The target is an acylphosphatase from Planctomycetota, a small enzyme that hydrolyzes acyl phosphates. The site is a largely helical surface bordered by a strand and loops, and the binder is a nanobody. Read every binding effect here as a prediction from computed structures, with nothing measured.

Target sequence: MSQSRYDIRFTGRVQGVGFRMTAQRVARDYTVAGWVRNEPDGSVRCVTEGETSELDRFVEAVQHAMAGNIQDTQIQRSTATGEFTEFSIRH

Starting nanobody: EVQLVESGGGLVQPGGSLTLSCAASGFLLKLLSMAWYRQAPGKKRELVAGISFLDEEIYMDSVKGRFTISRDNAKNSVYLQMNSLRAEDTAVYYCARGYFTPGGELVVDHWGQGTLVTVSS

Predicted structure:
Amino acid sequence: MSQSRYDIRFTGRVQGVGFRMTAQRVARDYTVAGWVRNEPDGSVRCVTEGETSELDRFVEAVQHAMAGNIQDTQIQRSTATGEFTEFSIRH
Amino acid sequence: EVQLVESGGGLVQPGGSLTLSCAASGFLLKLLSMAWYRQAPGKKRELVAGISFLDEEIYMDSVKGRFTISRDNAKNSVYLQMNSLRAEDTAVYYCARGYFTPGGELVVDHWGQGTLVTVSS
Repeated sequence: MSQSRYDIRFTGRVQGVGFRMTAQRVARDYTVAGWVRNEPDGSVRCVTEGETSELDRFVEAVQHAMAGNIQDTQIQRSTATGEFTEFSIRH
Repeated sequence: EVQLVESGGGLVQPGGSLTLSCAASGFLLKLLSMAWYRQAPGKKRELVAGISFLDEEIYMDSVKGRFTISRDNAKNSVYLQMNSLRAEDTAVYYCARGYFTPGGELVVDHWGQGTLVTVSS
């Protein structure tokens, strides 16, 4: 029912460690769409949409895969726009 | 290395209270789901209580209202407060780390060694 938009900021040792590729790989197993990008401040930003429970599980799966690298995860939640059809890496 | 170390088990009378602690190392506890399981002699290990990385709590029916799971992210620890203890609560209690599959199933990937709780007169 509810489609949400998560704007996520991952901090820690998250760049140069295959984070974006890992997030895209994890996204294949969940019904989510959006993108992931390295930010100039050293964080990784992920904007993704889906059912709220799927988004929560997706975030946890990324945290599980990158648990040794993530220091914090910040999520801003809003209503999905429906603009995404796939999960991609942005540069 | 991921380690989960339980403490706080012991002998307690029916109606008593006990607090179990689980200290986690090798990962940030706040990132993942944590749970307490228990296993009585001759029985299968069963989920007692869980807490998601978003602090959503679940409990088995027989412990609702008596047990409370909590965590302290600053101490990287999870707790189980057990009140109104009964003989059937006697078991080895295990701290567990897990995550939820896309289908909503909790998958445990690390277990502690367990702490014994004995409820007896």

Numbering runs sequentially along each chain, without an antibody scheme. In the starting model, CDR1 places Leu31 against the target's Gln63 and Ile70, while its Lys30 forms a salt bridge with target Asp72. CDR2 lays Phe53 across target Val59, Glu60 and Gln63, and CDR3 stretches from target His64 to Arg57 and Tyr30. This nanobody is the first running best.

## Design 1: Leu32 and two CDR3 neighbors

Does L32V/T101G/P102R reduce predicted binding? Yes, sharply. In the starting binder, Leu32 rests on target His64, Thr101 grazes the surface, and Pro102 sits against target Asp29 and Tyr30 with a backbone hydrogen bond to Arg57. The variant has no reliable placement. Adding glycine while removing proline may loosen CDR3, but the three effects cannot be separated.

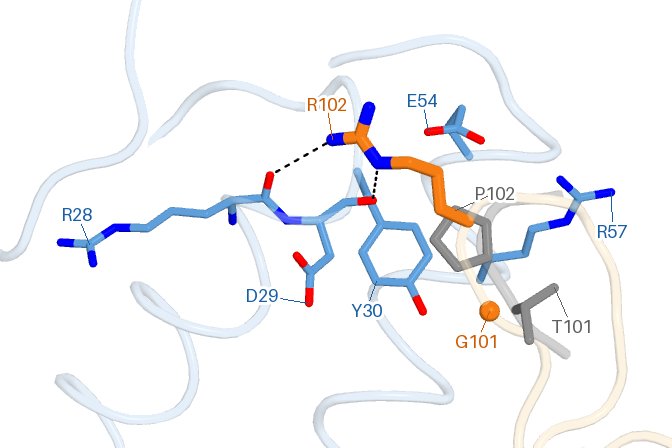
P102R and T101G near target Asp29, Tyr30 and Arg57, with old side chains gray, new ones orange and target residues blue. The close-ups each come from a single predicted structure, whose polar contacts are dashed; the text counts only contacts that most of the models share.

## Design 2: Glycine at 28, glutamate at 102

Is L28G/P102E tolerated without loss of affinity? No, much of the predicted affinity is lost. Glycine removes the binder side chain that leans on target Gln71, and glutamate puts a negative charge near target Asp29 and Glu54. Lost packing and repulsion are both plausible, though the model settles on no clear complex.

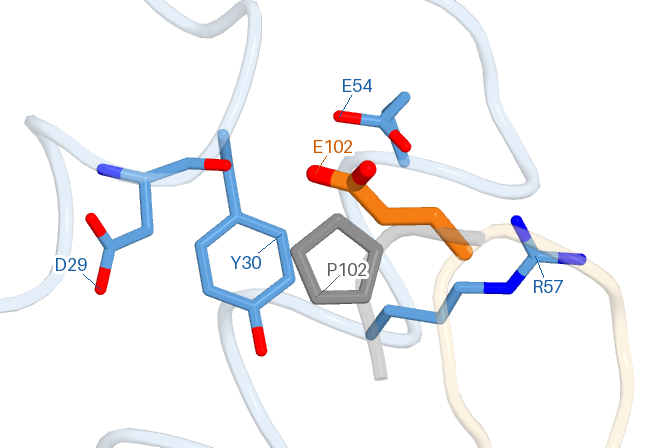
P102E overlaid on the earlier pose, beside target Asp29, Tyr30, Glu54 and Arg57.

## Design 3: Positions 102 and 109

What is the expected affinity change for P102V/D109H? A large decrease. Valine lacks the ring that constrains the binder's backbone beside target Tyr30, and histidine replaces the carboxylate that hydrogen-bonds to target His64. Either could matter, but the variant's position is too uncertain to tell.

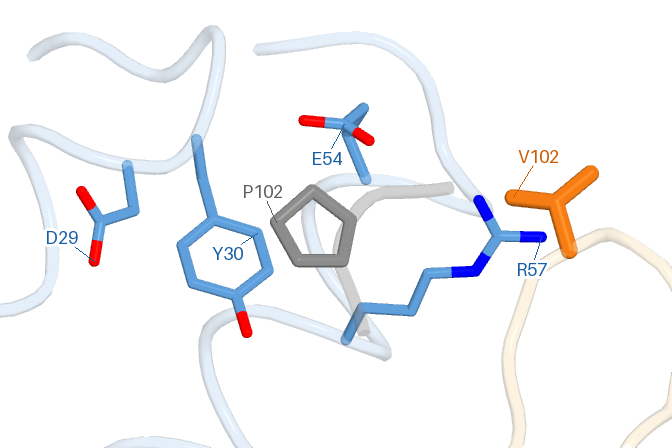
P102V superimposed on the earlier pose, near target Asp29, Tyr30 and Arg57.

## Design 4: A change in each loop

Does S33A/D55S/F100Y make the nanobody less effective at binding? No, it is predicted to be more effective, and it becomes the running best.

The binder's Tyr100 keeps phenylalanine's packing on target Arg57 and backbone hydrogen bond to Glu60, and adds a backbone hydrogen bond with target Tyr30. Ala33 gives up serine's hydrogen bonds to target Glu60, but the binder's Phe53 gains a backbone bond to that residue, and its Tyr99 now reaches target Ala61. Binder position 55 makes no lasting contact either way. The loops may be seating better together, though no single change can take the credit.

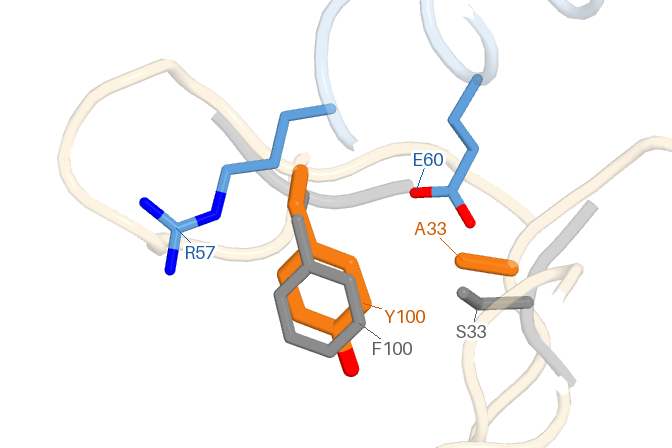
F100Y and S33A with target Arg57 and Glu60.

## Design 5: Branched side chains in CDR3

Does R97V/T101I help, hurt or make no difference? It hurts predicted binding badly. The binder's Arg97 only brushes target His64, a touch that valine loses, and Ile101 skims target Tyr30 and Arg57 as threonine does. Two hydrogen bonds vanish elsewhere, from binder Pro102 to target Arg57 and from binder Asp109 to target His64. This suggests that residues with little direct contact help hold CDR3 in shape.

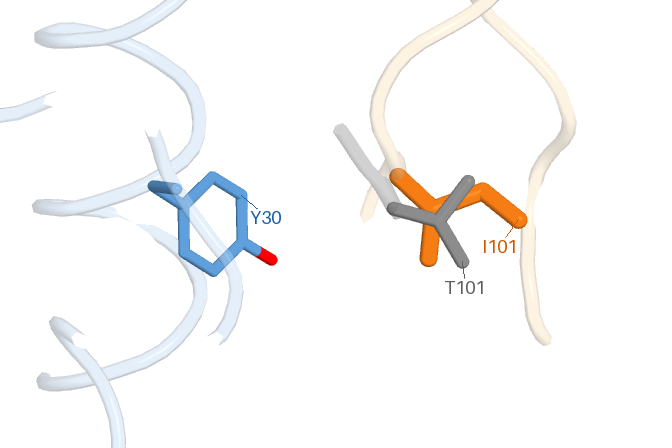
T101I next to target Tyr30.

## Design 6: Arginine at 53, glutamate at 109

Does F53R/D109E weaken binding? Yes, modeled binding falls steeply, with no dependable docking. The binder's Phe53 covers target Val59, Glu60 and Gln63, and a flexible, charged arginine is probably a poor substitute for that flat ring. Glutamate at binder position 109 keeps its charge, but the extra length could upset the hydrogen bond to target His64.

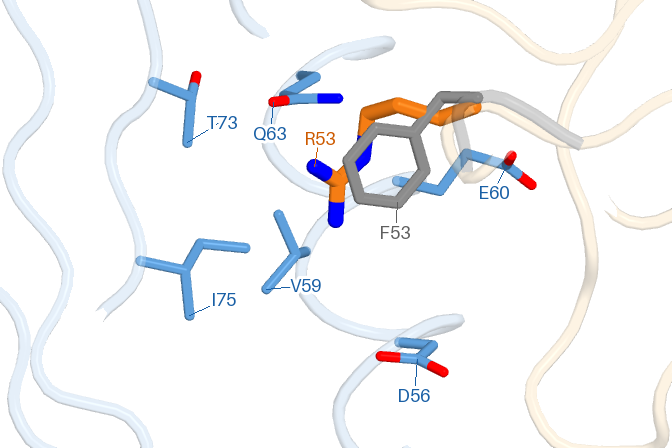
F53R laid over the earlier pose, facing target Val59, Glu60 and Gln63.

## Design 7: Positions 28, 53 and 99

Can the binder take L28Y/F53L/Y99D without losing affinity? No, the predicted loss is large, and no convincing complex emerges. Two binder rings leave the target helix at once, while a bulkier residue arrives beside target Gln71. Tyr99 lies on target Glu60, Ala61 and His64, so aspartate there may both sacrifice packing and repel Glu60.

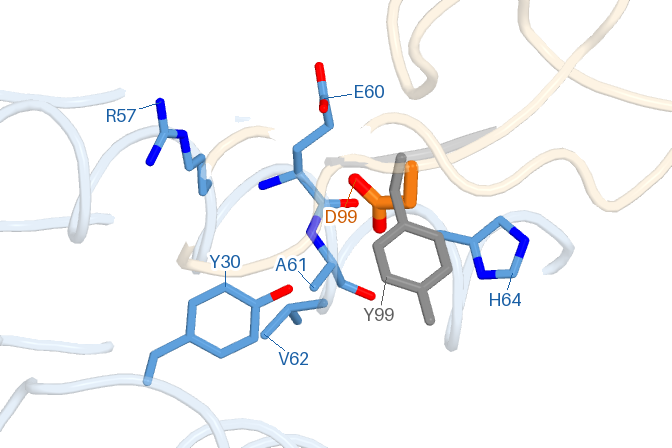
Y99D overlaid on the earlier pose, near target Glu60, Ala61 and His64.

## Design 8: One proline in, one out

How is affinity expected to change with E57P/P102S? It increases, and both changes join the running best.

Like proline, the binder's Ser102 lies against target Tyr30 and makes a backbone hydrogen bond to target Arg57. It also gains a hydrogen bond to target Glu54, whose carboxylate is a natural partner for a small polar donor. Binder position 57 has no steady contact before or after. The new bond is an appealing explanation, but an effect of proline on CDR2's shape remains possible.

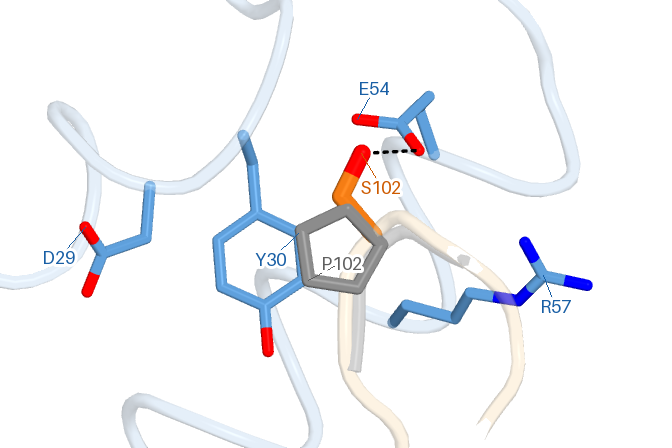
P102S among target Asp29, Tyr30, Glu54 and Arg57.

## Design 9: Two leucines become basic

Does L32K/L54R render the binder less effective? Yes, far less in the prediction. The binder's Leu32 and Leu54 rest on target His64 and Asp56, respectively. Arginine could in principle pair with that aspartate, but the model finds no trustworthy arrangement. Nonpolar packing at one or both positions may be worth more than added charge.

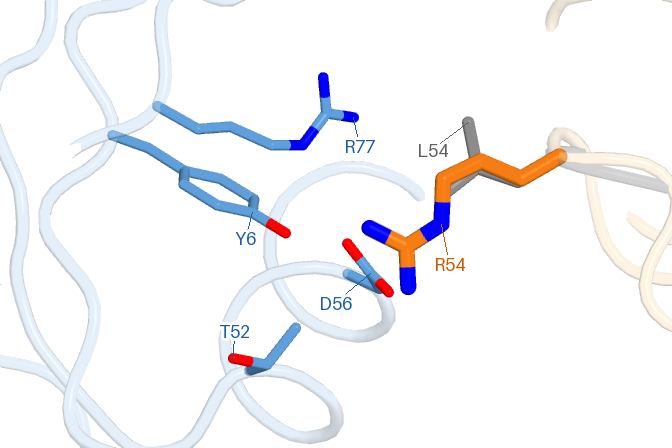
L54R placed on the earlier pose, near target Asp56 and Arg77.

## Design 10: A pair in CDR1

Is L28Q/L32F helpful, harmful or neutral? Helpful to predicted binding, and this design becomes the running best.

The binder's Gln28 trades leucine's packing on target Gln71 for a hydrogen bond to the backbone of target Ile70. The larger Phe32 keeps contact with target His64 and extends to Ala67, which binder Leu31 now touches too. Binder Asp109 stops packing against His64 but retains its hydrogen bond. Broader coverage of the helix and the new polar contact may both contribute.

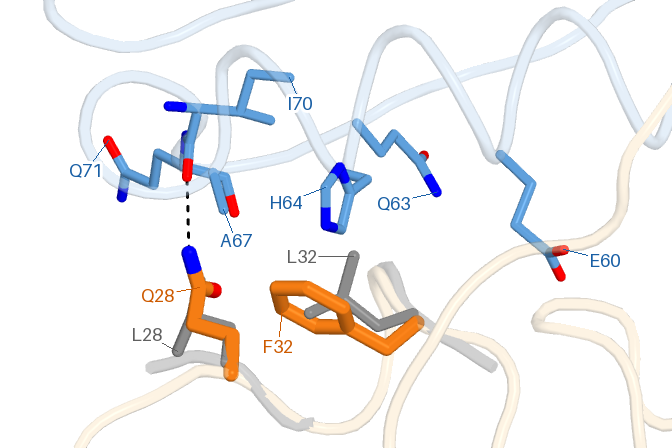
L32F and L28Q alongside target His64, Ala67, Ile70 and Gln71.

## Design 11: Positions 32, 100 and 102

Does F32V/Y100K/S102T reduce binding? Yes, the computed drop is large, and the variant cannot be placed with confidence. Valine probably cannot span target His64 and Ala67, and lysine puts a positive charge where the binder's Tyr100 meets target Arg57. Threonine keeps a hydroxyl near target Glu54, but its own effect is unknown.

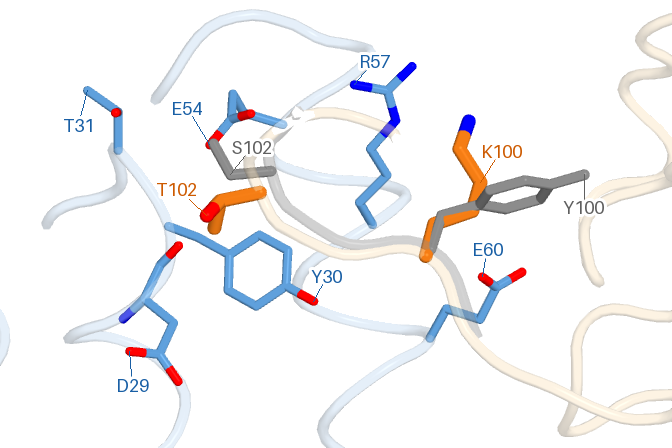
S102T and Y100K mapped onto the earlier pose, with target Tyr30, Glu54, Arg57 and Glu60.

## Design 12: A histidine and two lysines

Is A33H/F53K/G103K tolerated? No, predicted affinity drops heavily, leaving no clear binding mode. The binder loses Phe53, which by now covers target Asp56, Val59, Glu60 and Gln63. Its tiny Ala33 and Gly103 sit just within reach of target Glu60 and Arg57, respectively, so larger replacements may also crowd the interface.

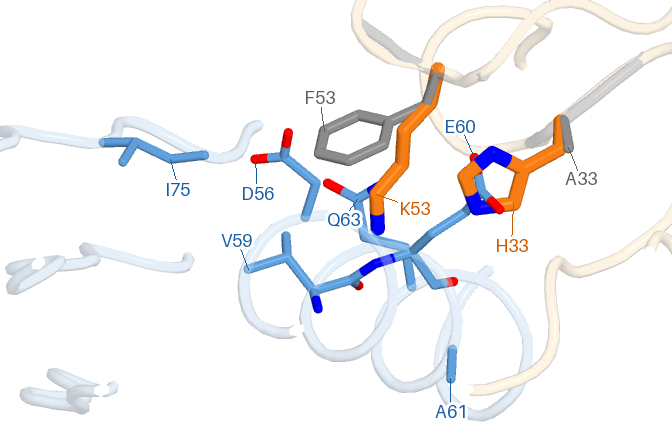
F53K and A33H overlaid on the earlier pose, by target Asp56, Val59, Glu60 and Gln63.

## Design 13: Threonine at 99, lysine at 102

What happens to expected affinity with Y99T/S102K? It decreases greatly. Threonine removes the binder's ring from target Ala61 and His64, and lysine replaces the serine bonded to target Glu54. Any attraction between lysine and the nearby acids seems insufficient to compensate, although the new contacts cannot be read reliably.

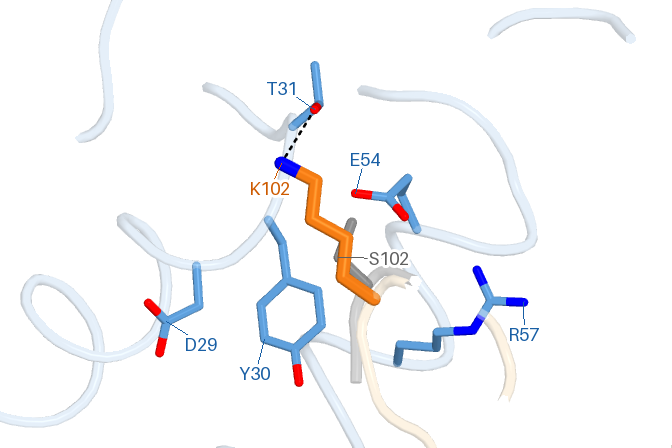
S102K near target Asp29, Tyr30, Glu54 and Arg57.

## Design 14: Valine at 31, phenylalanine at 100

Does L31V/Y100F leave the binder less effective? Yes, it is predicted to be much less effective. The binder's Phe100 preserves all of tyrosine's contacts. Val31 still touches target Gln63, but loses the backbone hydrogen bond to it and the packing on target Ala67 and Ile70. The shorter side chain at 31 is therefore the likelier cause, a reminder that similar chemistry does not guarantee similar reach.

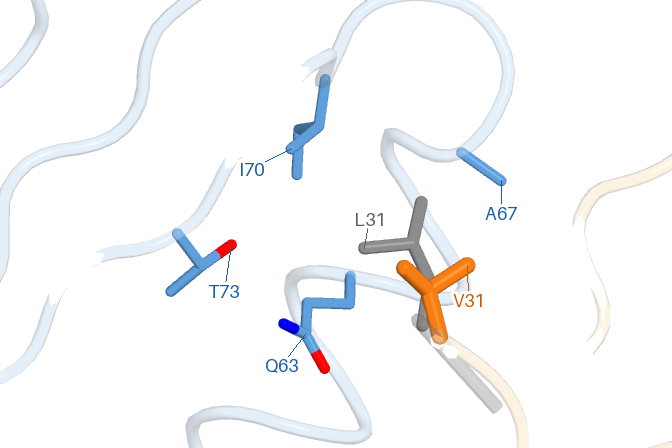
L31V with target Gln63, Ala67 and Ile70.

## Design 15: An asparagine and two tyrosines

Does K30N/L31Y/S52Y help, hurt or leave binding alone? It hurts severely in the model, which yields no credible complex. Asparagine cannot reproduce the salt bridge from binder Lys30 to target Asp72. The tyrosines may also be too bulky, one where Leu31 fits against target Ile70 and the other where Ser52 grazes target Glu60.

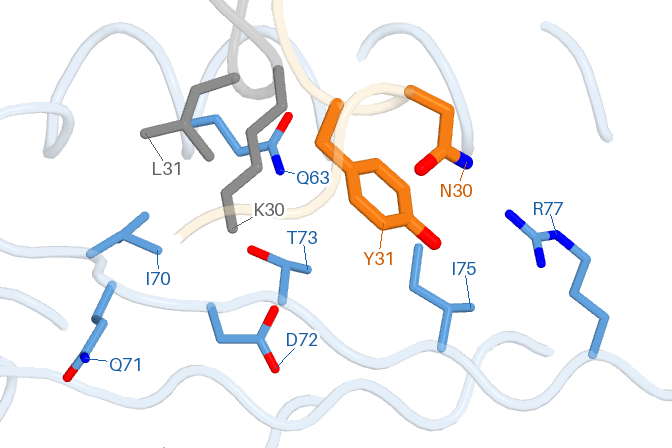
L31Y and K30N beside target Gln63, Ile70, Gln71 and Asp72.

## Design 16: Positions 31 and 99

Does L31D/Y99T lower predicted binding? Yes, by a wide margin. Aspartate brings charge to the nonpolar patch at target Ala67 and Ile70, while threonine offers target Ala61 and His64 less surface than tyrosine. Both packing sites probably suffer, though the bound geometry is unresolved.

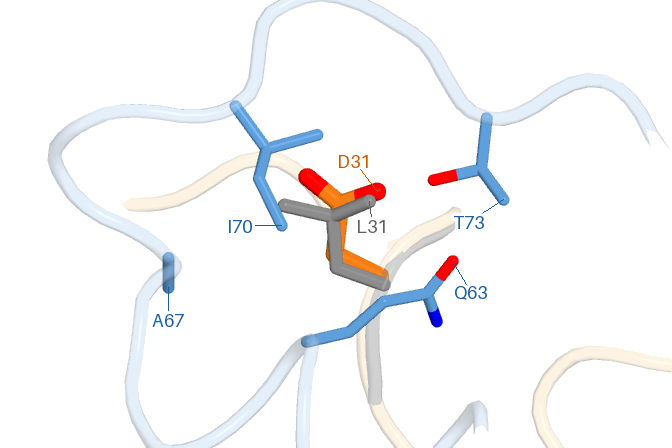
L31D superimposed on the earlier pose, near target Gln63, Ala67 and Ile70.

## Design 17: Leucine at 28, glutamate at 99

Does affinity hold with Q28L/Y99E? No, the expected loss is large, and the docking is uncertain. Leucine cannot make glutamine's side-chain hydrogen bond to the backbone of target Ile70, but earlier binders dock with Leu28. Suspicion thus falls more on Glu99, which replaces a ring with an acid near target Glu60.

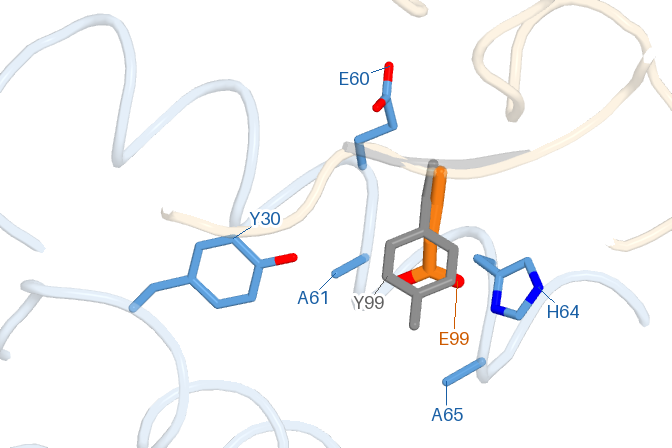
Y99E laid over the earlier pose, with target Glu60, Ala61 and His64.

## Design 18: An isoleucine and two arginines

What affinity change is predicted for L54I/Y99R/G104R? A steep decrease, with no well-defined complex. Isoleucine reshapes the side chain facing target Asp56, Arg99 removes the binder's ring from target Ala61 and His64, and Arg104 adds bulk and like charge near target Arg57. Any of these could contribute.

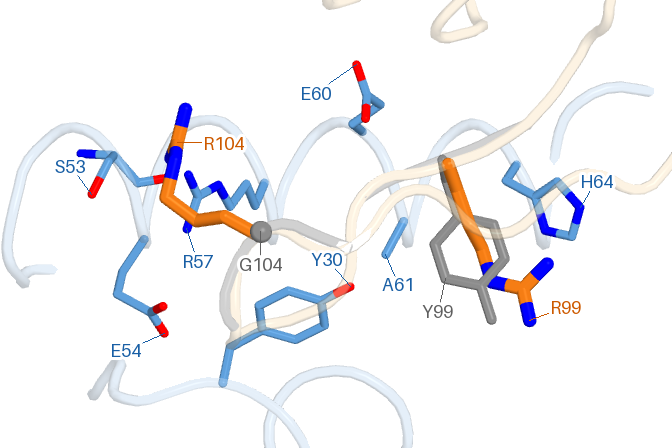
Y99R and G104R overlaid on the earlier pose, near target Glu54, Arg57, Glu60 and His64.

## What this target wants

The overall best is design 10, which carries L28Q/L32F/S33A/D55S/E57P/F100Y/P102S. Its interface is modeled with confidence, and it is predicted to bind far better than the starting nanobody.

Final sequence: EVQLVESGGGLVQPGGSLTLSCAASGFQLKLFAMAWYRQAPGKKRELVAGISFLSEPIYMDSVKGRFTISRDNAKNSVYLQMNSLRAEDTAVYYCARGYYTSGGELVVDHWGQGTLVTVSS

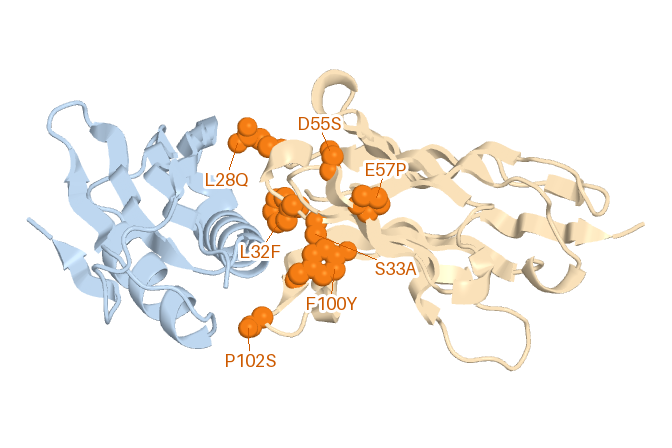
The final complex, with the target pale blue, the binder pale orange and side chains that differ from the start as orange spheres.

The predictions favor nonpolar and aromatic side chains along the target helix, despite its many charges. On the binder, that means leucine at 31 to reach target Ala67 and Ile70, rings at 32 and 99 around target His64, and phenylalanine at 53 across target Val59, Glu60 and Gln63. Leu54 covers target Asp56, and a ring at 100 lies on target Arg57, with tyrosine and phenylalanine making the same contacts.

Around that core, the favored design has well-placed polar groups. The binder's Gln28 meets the target's Ile70 backbone, Lys30 pairs with target Asp72, a small Ser102 bonds to target Glu54, and Asp109 bonds to target His64.

The predictions disfavor designs that swap packing residues for charged ones, shorten Leu31, add bulk at small positions near the surface, or disturb the residues that appear to support CDR3. Because every change comes with others, these preferences are inferences from combinations, best supported where they recur, as at binder positions 31, 53 and 99.